Interface mutations in a nanobody directed at a PAS domain-containing protein

The starting design is a 122-residue nanobody (VHH) that sits against a PAS domain-containing protein from Fluviispira sanaruensis, mainly through its CDR2 and CDR3 loops. All structures and changes in binding described here come from computation, not measurement. Residues are numbered sequentially along each chain, without an antibody numbering scheme.

Target sequence: MMDIIMILSNINNYFDFKEIHTLCPFGQNDMFSIVNILSEVLFASEGLKNFLGITDEEIIGKSSYDFTLQVENHEISETHGKLITEIGIVTKIKFRLIHKSGELFWVESTAKSFTQKNSEDTMFFCLMKQIHCF

Starting binder sequence: QVQLQESGGGLVQAGGSLRLSCAASGRTFSKYGMGWFRQAPGKEREFVAAVFSPLGGSYNADSVKGRFTISRDNAKNTVSLQMNSLKPEDTAVYYCAAATSRRPLRELFDYWGQGTQVTVSS

Folding the sequences together gives this model.
Amino acid sequence: MMDIIMILSNINNYFDFKEIHTLCPFGQNDMFSIVNILSEVLFASEGLKNFLGITDEEIIGKSSYDFTLQVENHEISETHGKLITEIGIVTKIKFRLIHKSGELFWVESTAKSFTQKNSEDTMFFCLMKQIHCF
Amino acid sequence: QVQLQESGGGLVQAGGSLRLSCAASGRTFSKYGMGWFRQAPGKEREFVAAVFSPLGGSYNADSVKGRFTISRDNAKNTVSLQMNSLKPEDTAVYYCAAATSRRPLRELFDYWGQGTQVTVSS
Repeated sequence: MMDIIMILSNINNYFDFKEIHTLCPFGQNDMFSIVNILSEVLFASEGLKNFLGITDEEIIGKSSYDFTLQVENHEISETHGKLITEIGIVTKIKFRLIHKSGELFWVESTAKSFTQKNSEDTMFFCLMKQIHCF
Repeated sequence: QVQLQESGGGLVQAGGSLRLSCAASGRTFSKYGMGWFRQAPGKEREFVAAVFSPLGGSYNADSVKGRFTISRDNAKNTVSLQMNSLKPEDTAVYYCAAATSRRPLRELFDYWGQGTQVTVSS
């Protein structure tokens, strides 16, 4: 799949490609992001941008919390804290994303800390899928 | 670089409260994750609480969850730790610390204050 290859090529600038493949398979509609420990967005997949109706200019460099409900930010930040204090874990959490129109969508986010290729910088990889409950 | 100075430590009876403050100097305070750690005599330094994004929430260690609240004020370059319902096992030197993404995970917090003593009596 050409789109999957392009997605994986972009991720390879951040992570070791083999490490990411063991965490999650990628399709062209997969929704994921890479953020730093301050939750600033470094990368957003095409699937995520299409899901939120946004562009790179609207999300890259921004806080990921610009796209979540403030009332849920405490729970989201706790999962990031666990990624820092419990080395090597994978976290899962459900929360709502805010579409550009203001519409809310439930997602389940799976996250893991990673070291950026070539710099040793610490980052989080966040894979999201839409869910329909609650 | 950032320089950190804690204040607000002291003696308090069990069940009491204290508020620790950490003043940060240097440029770009908002680019640091901020945290509190503590070390009791004869024990390893342990994580207490952190706040990384001004838009996100905080993270607390399980041992202090519901009792301690970390907060930051980027306009004043301060981070605070409100400690309620204190217990004798909370007795320790408390350290303010700062982290950047530009470090390996095991070394994220590489700027530290000198510490402030908190003593909780029975």

CDR2 lies along a helical surface of the target, with binder Leu55 against target Tyr65 and binder Tyr59 across target Glu78, Gly81, Lys82 and Thr85. From the framework, binder Phe47 meets target Thr85 and binder Lys65 forms a salt bridge with target Glu78. In CDR3, Ser101 and Arg103 make backbone hydrogen bonds with the target strand at Thr122, while binder Leu105 and Leu108 settle among target Ile37, Ile84 and Ile87. Each variant is built on, and compared with, the best design so far, termed the baseline.

Applied to the baseline, p.Pro104Lys is predicted to disfavor binding. The CDR3 proline rests against target Glu120, and lysine keeps that contact while adding a salt bridge. The contacts alone do not explain the loss, although an exposed ion pair may be poor compensation for the rigidity that proline gives a loop.

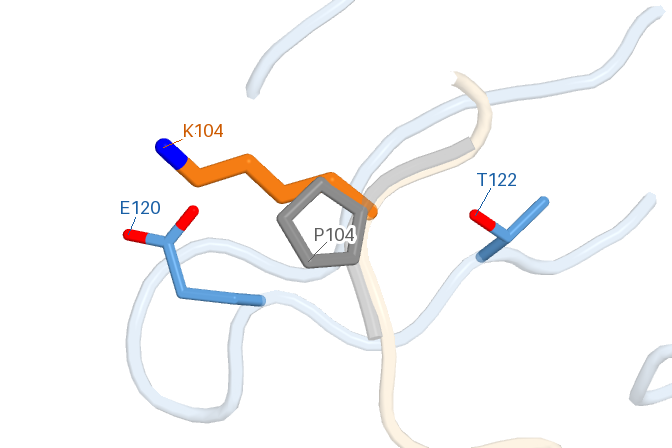
The mutation p.Pro104Lys beside target Glu120 and Thr122, with the old side chain in gray, the new one in orange and target residues in blue. Throughout, dashed lines are the polar contacts of just the one model drawn; some don't hold up in repeat predictions, and the text doesn't count them.

In comparison to the baseline, the binder carrying p.Arg102Ala + p.Pro104Arg shows a large predicted loss of affinity. The original CDR3 residues contact target Asp121 and Glu120, respectively, whereas the variant cannot be placed reliably on the target. Losing the proline may again contribute, but its effect cannot be separated from that of losing Arg102.

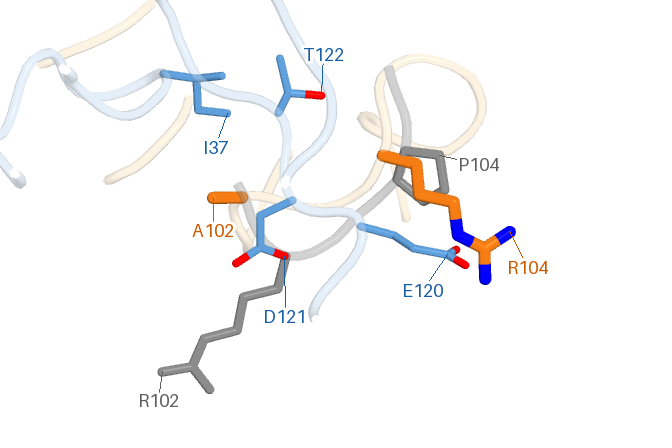
The mutations p.Arg102Ala + p.Pro104Arg near target Glu120, Asp121 and Thr122.

The modelling of p.Gly57Thr + p.Ser101Asp + p.Arg102Ser points to a probable steep loss in affinity. In the baseline, the backbone of CDR2 Gly57 hydrogen-bonds to target Ser77, while CDR3 Ser101 bonds to target Ile37 and Thr122, and Arg102 meets target Asp121. No dependable complex emerges for the variant. Aspartate cannot replace serine as a donor to a backbone carbonyl, which is one possible cause among several.

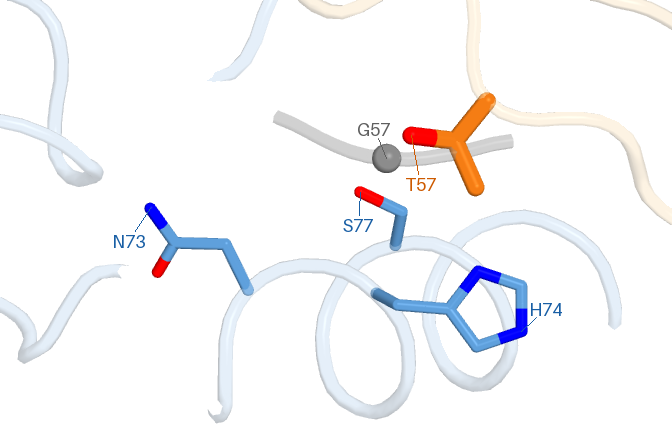
Position 57 with p.Gly57Thr, near target Asn73, His74 and Ser77.

According to the prediction, p.Tyr59Trp makes the binder worse at holding the target. Tryptophan retains target Glu78 and Gly81 and reaches Ile84, but gives up the tyrosine's contacts with Lys82 and Thr85, including the hydrogen bond. Binder Leu108 also parts from target Thr122. This helical face appears to suit the shape of a phenol better than the bulkier indole.

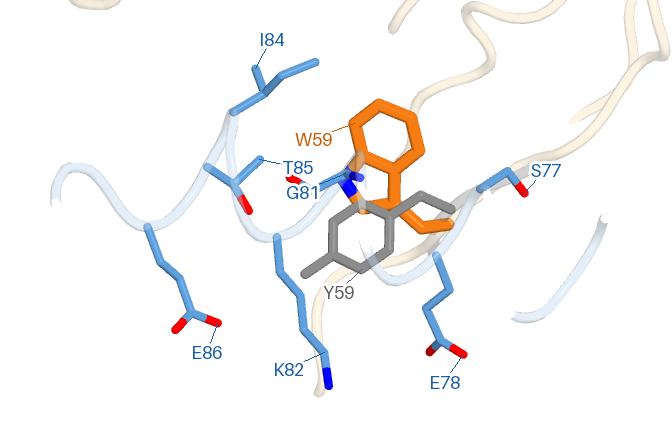
The mutation p.Tyr59Trp against target Glu78, Gly81, Lys82, Ile84 and Thr85.

Predicted binding of the target improves after p.Leu55Lys. Like leucine, the CDR2 lysine lies against target Tyr65, but it also forms a salt bridge with Asp66, so both its hydrocarbon stem and its charge seem well placed. Binder Ser53 and Ser101 gain hydrogen bonds to the target backbone at Leu38 and Thr122, respectively, while those from binder position 55 to target Asn73 and from binder Tyr59 to target Thr85 are lost. This variant becomes the baseline.

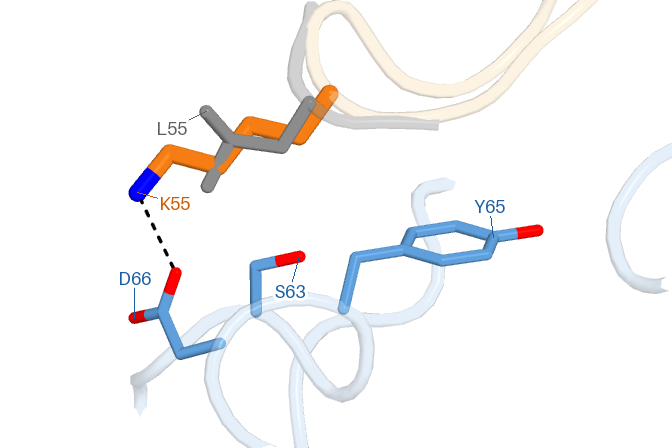
The mutation p.Leu55Lys beside target Ser63, Tyr65 and Asp66.

Swapping in p.Lys55Gly + p.Leu108Asp is expected to leave a much weaker binder. The model finds no trustworthy binding arrangement. Glycine has no side chain to reach target Tyr65 or Asp66, and aspartate puts a charge where the CDR3 leucine met target Ile37 and Thr122. Either mutation could account for the loss.

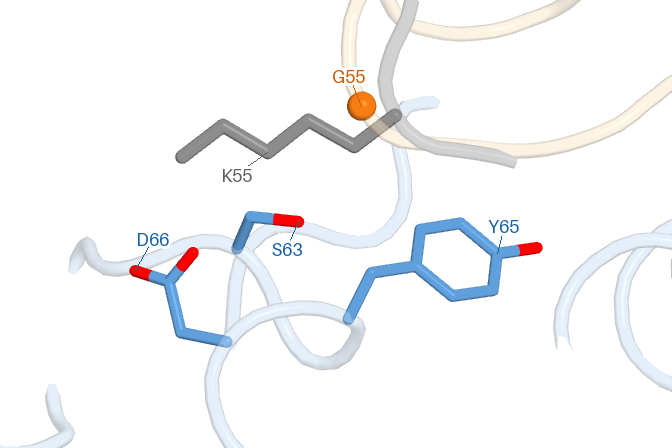
Position 55 with p.Lys55Gly, near target Ser63, Tyr65 and Asp66.

Introduced into the baseline, p.Leu105Met disfavors binding in the model. Methionine preserves the contacts with target Ile84, Ile87 and Thr122, but binder Ser101 loses hydrogen bonds to the target backbone at Ile37 and Thr122, and binder Leu108 no longer meets Thr122. A flexible, unbranched side chain may brace CDR3 less well in this hydrophobic site.

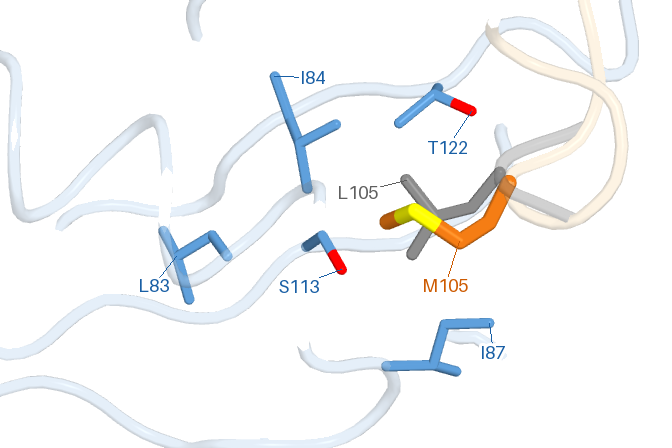
The mutation p.Leu105Met among target Ile84, Ile87 and Thr122.

Relative to the baseline, the binder carrying p.Arg102Tyr + p.Arg103Phe + p.Pro104Asn shows a severe drop in computed affinity. Binder Arg102 and Pro104 only graze the target in this baseline, whereas the backbone of Arg103 pairs with target Thr122. The variant's position on the target is unresolved. Removing positive charge beside target Glu120 and Asp121, together with the proline, may unsettle this stretch of CDR3.

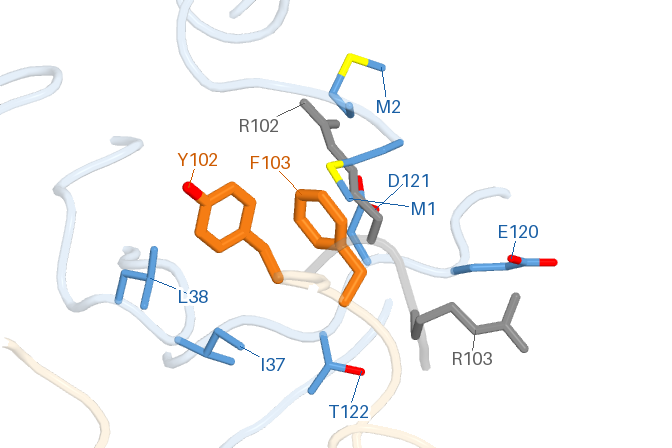
The mutations p.Arg102Tyr and p.Arg103Phe near target Glu120, Asp121 and Thr122.

For p.Phe52Ile + p.Lys55Arg, the prediction indicates a probable large loss in affinity. Beforehand, CDR2 Phe52 contacts target Ile84, and Lys55 engages target Tyr65 and Asp66. Afterwards, no convincing complex is obtained. The mutations preserve hydrophobicity and charge, so the shape of the β-branched isoleucine or the broader arginine may be responsible, but neither is tested alone.

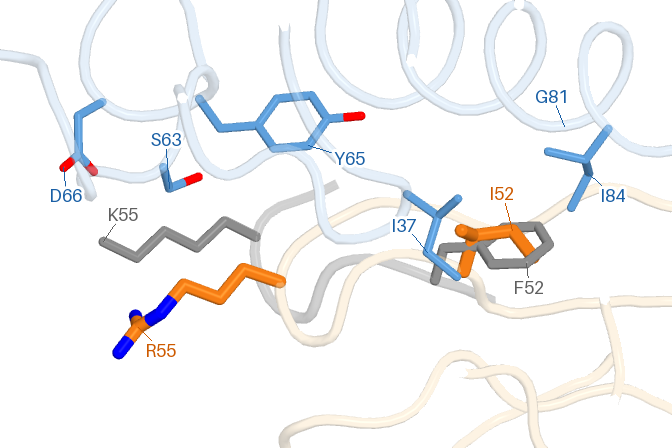
The mutations p.Phe52Ile + p.Lys55Arg with target Tyr65, Asp66, Gly81 and Ile84.

By the same modelling, p.Gly56Asp makes the binder much worse at holding the target. The CDR2 glycine only skims target Tyr65 and Ser77, whereas aspartate presses against Tyr65 and Asn73. Despite this added contact, binder Ser53 and Ser101 lose hydrogen bonds to the target backbone at Leu38 and Thr122. The loop may need glycine's small size or conformational freedom to seat itself.

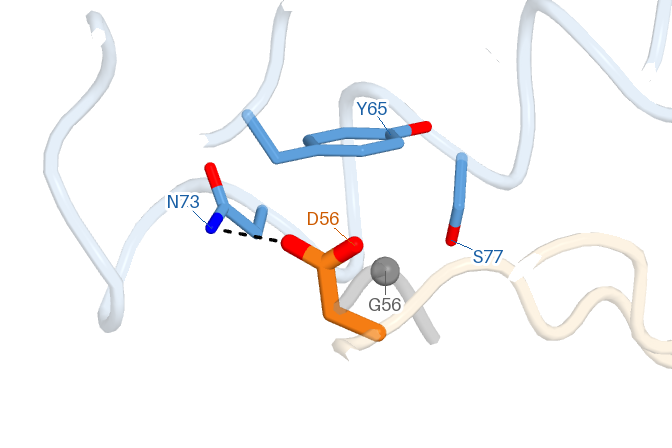
The mutation p.Gly56Asp near target Tyr65, Asn73 and Ser77.

Computed binding deteriorates after p.Tyr32Val + p.Arg102Phe + p.Arg103Gly. CDR1 position 32 and CDR3 position 102 remain marginal to target Leu38 and Asp121, respectively. Gly103 keeps the backbone bonds to target Thr122 and adds one to Asp121, but binder Ser101 loses its hydrogen bonds to target Ile37 and Thr122. That detachment plausibly explains the result, although it cannot be assigned to one mutation.

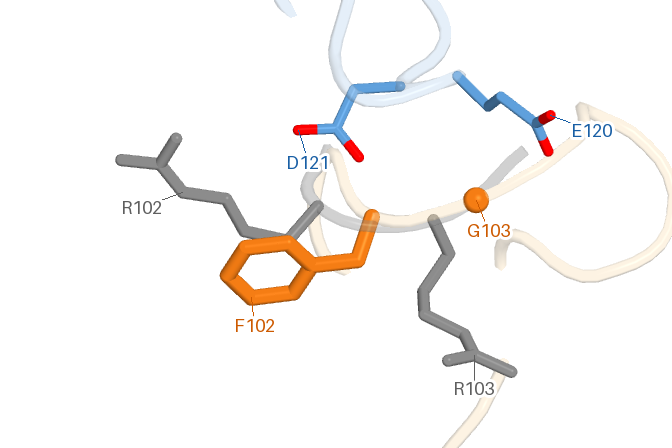
The mutations p.Arg102Phe and p.Arg103Gly beside target Glu120 and Asp121.

Substituting p.Ser53Met + p.Ser101Leu is predicted to yield a far weaker binder. Both serines hydrogen-bond to the target backbone, Ser53 from CDR2 at Leu38 and Ser101 from CDR3 at Ile37 and Thr122. The variant has no reliable placement. Its larger, nonpolar side chains lack those hydroxyls and probably crowd a close approach between the chains.

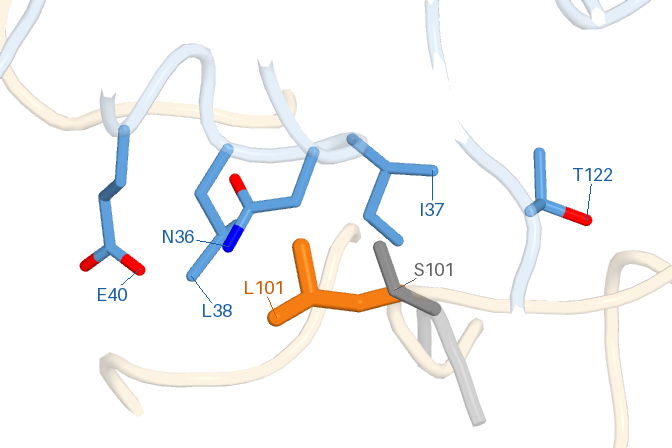
The mutation p.Ser101Leu near target Asn36, Ile37, Leu38 and Thr122, with the variant laid onto the earlier design's pose.

Applied to the baseline, p.Leu105Phe + p.Arg106Asp strongly disfavors predicted binding. Phenylalanine still meets target Ile84 and Ile87 but loses Thr122, including the backbone hydrogen bond, and aspartate abandons the arginine's contact with Ile87. Binder Phe47, Tyr59 and Ser101 also lose interactions with target Thr85, Lys82 and Ile37, respectively. This spread suggests that the binder shifts, perhaps because of the ring's bulk or a new negative charge near target Glu86.

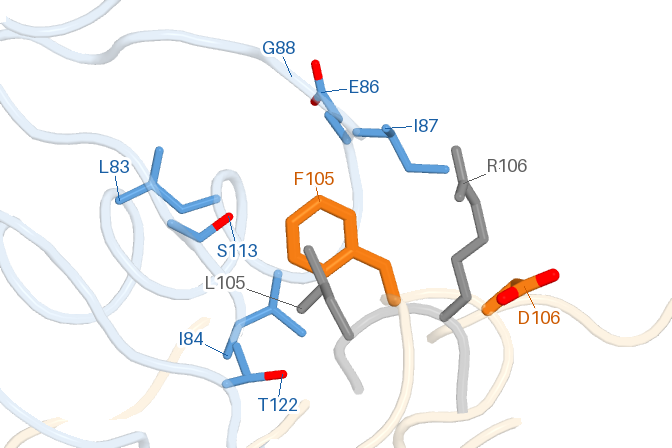
The mutations p.Leu105Phe + p.Arg106Asp near target Ile84, Glu86, Ile87 and Thr122.

Compared with the baseline, the binder carrying p.Ser30Met + p.Leu105Ile + p.Asp110Lys shows a predicted gain in affinity. Isoleucine keeps the leucine's contacts with target Ile84, Ile87 and Thr122. CDR1 position 30 still only brushes target Leu38, and CDR3 position 110 still has no persistent partner. Elsewhere, binder Ser53 gains packing against target Leu38, and binder Tyr59 recovers its hydrogen bond to target Thr85. The contacts do not reveal which mutation is responsible, and all three pass into the baseline.

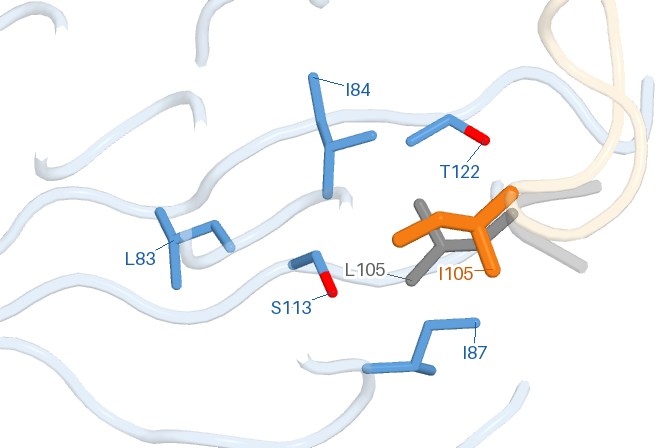
Position 105 with p.Leu105Ile, among target Ile84, Ile87 and Thr122.

The calculation for p.Ser58His suggests a probable loss in affinity. The serine lies at the fringe of target His74, Ser77 and Glu78, whereas histidine rests against His74 and hydrogen-bonds to it through its own backbone. Meanwhile, binder Ile105 loses target Ile84. The new CDR2 contact may come at the expense of more valuable hydrophobic packing in CDR3.

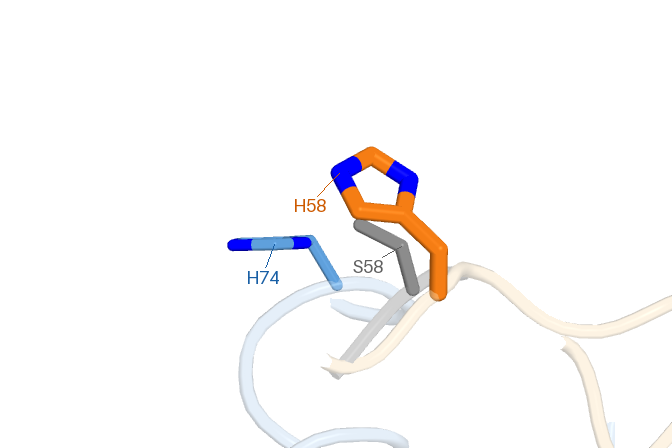
The mutation p.Ser58His beside target His74.

According to the prediction, p.Phe52Leu + p.Gly57Asp makes the binder better at holding the target. Leu52 keeps target Ile84 and exchanges Gly81 for His80, while Asp57 retains the backbone hydrogen bond to target Ser77 and adds contact with His74. Together they may fit CDR2 more closely to the helix, although their separate contributions are unknown. Both are retained.

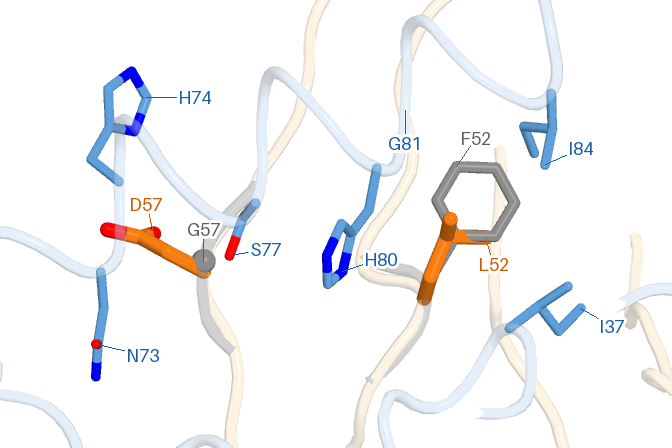
The mutations p.Phe52Leu + p.Gly57Asp along target His74, Ser77, His80 and Ile84.

The best design overall therefore carries p.Ser30Met + p.Phe52Leu + p.Leu55Lys + p.Gly57Asp + p.Leu105Ile + p.Asp110Lys. It is predicted to bind far better than the starting design, and its interface is modelled with confidence.

Final binder sequence: QVQLQESGGGLVQAGGSLRLSCAASGRTFMKYGMGWFRQAPGKEREFVAAVLSPKGDSYNADSVKGRFTISRDNAKNTVSLQMNSLKPEDTAVYYCAAATSRRPIRELFKYWGQGTQVTVSS

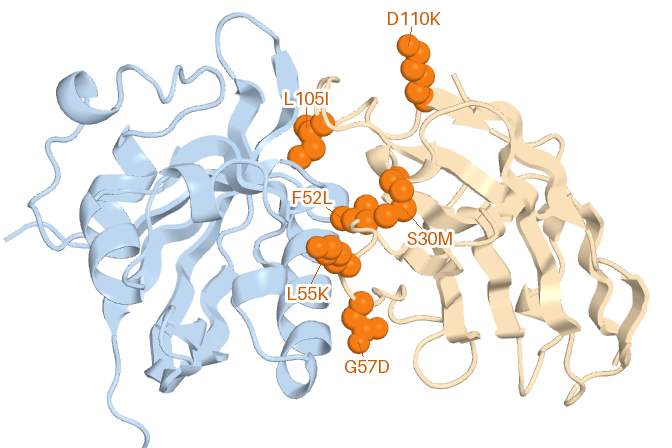
The whole final complex, with the target in pale blue, the binder in pale orange and side chains that differ from the start as orange spheres.

Against this target, the predictions favor a binder that covers the hydrophobic surface of Ile37, Ile84 and Ile87 with branched aliphatic side chains, as binder Leu52, Ile105 and Leu108 do. They favor small hydroxyl residues at binder positions 53 and 101 to bond with the target backbone, and a CDR3 that pairs with target Thr122 and keeps Pro104. Along the helices, the preferred binder residues are Lys55 for target Tyr65 and Asp66, and Tyr59 for target Glu78 through Thr85, supported by framework Phe47 and Lys65. Binder Asp57 suits target His74 and Ser77, at least in combination with Leu52.

The predictions argue against aspartate at binder position 56, histidine at 58, tryptophan at 59, lysine at 104 and methionine at 105. Less directly, because the evidence comes from combined mutations, they discourage replacing binder Arg102 or Arg103, enlarging Ser53 or Ser101, and placing an aromatic ring at 105 or an acid at 106 or 108. An added contact is not sufficient in itself, and the favored designs are those that keep the backbone hydrogen bonds and hydrophobic packing of both loops in place.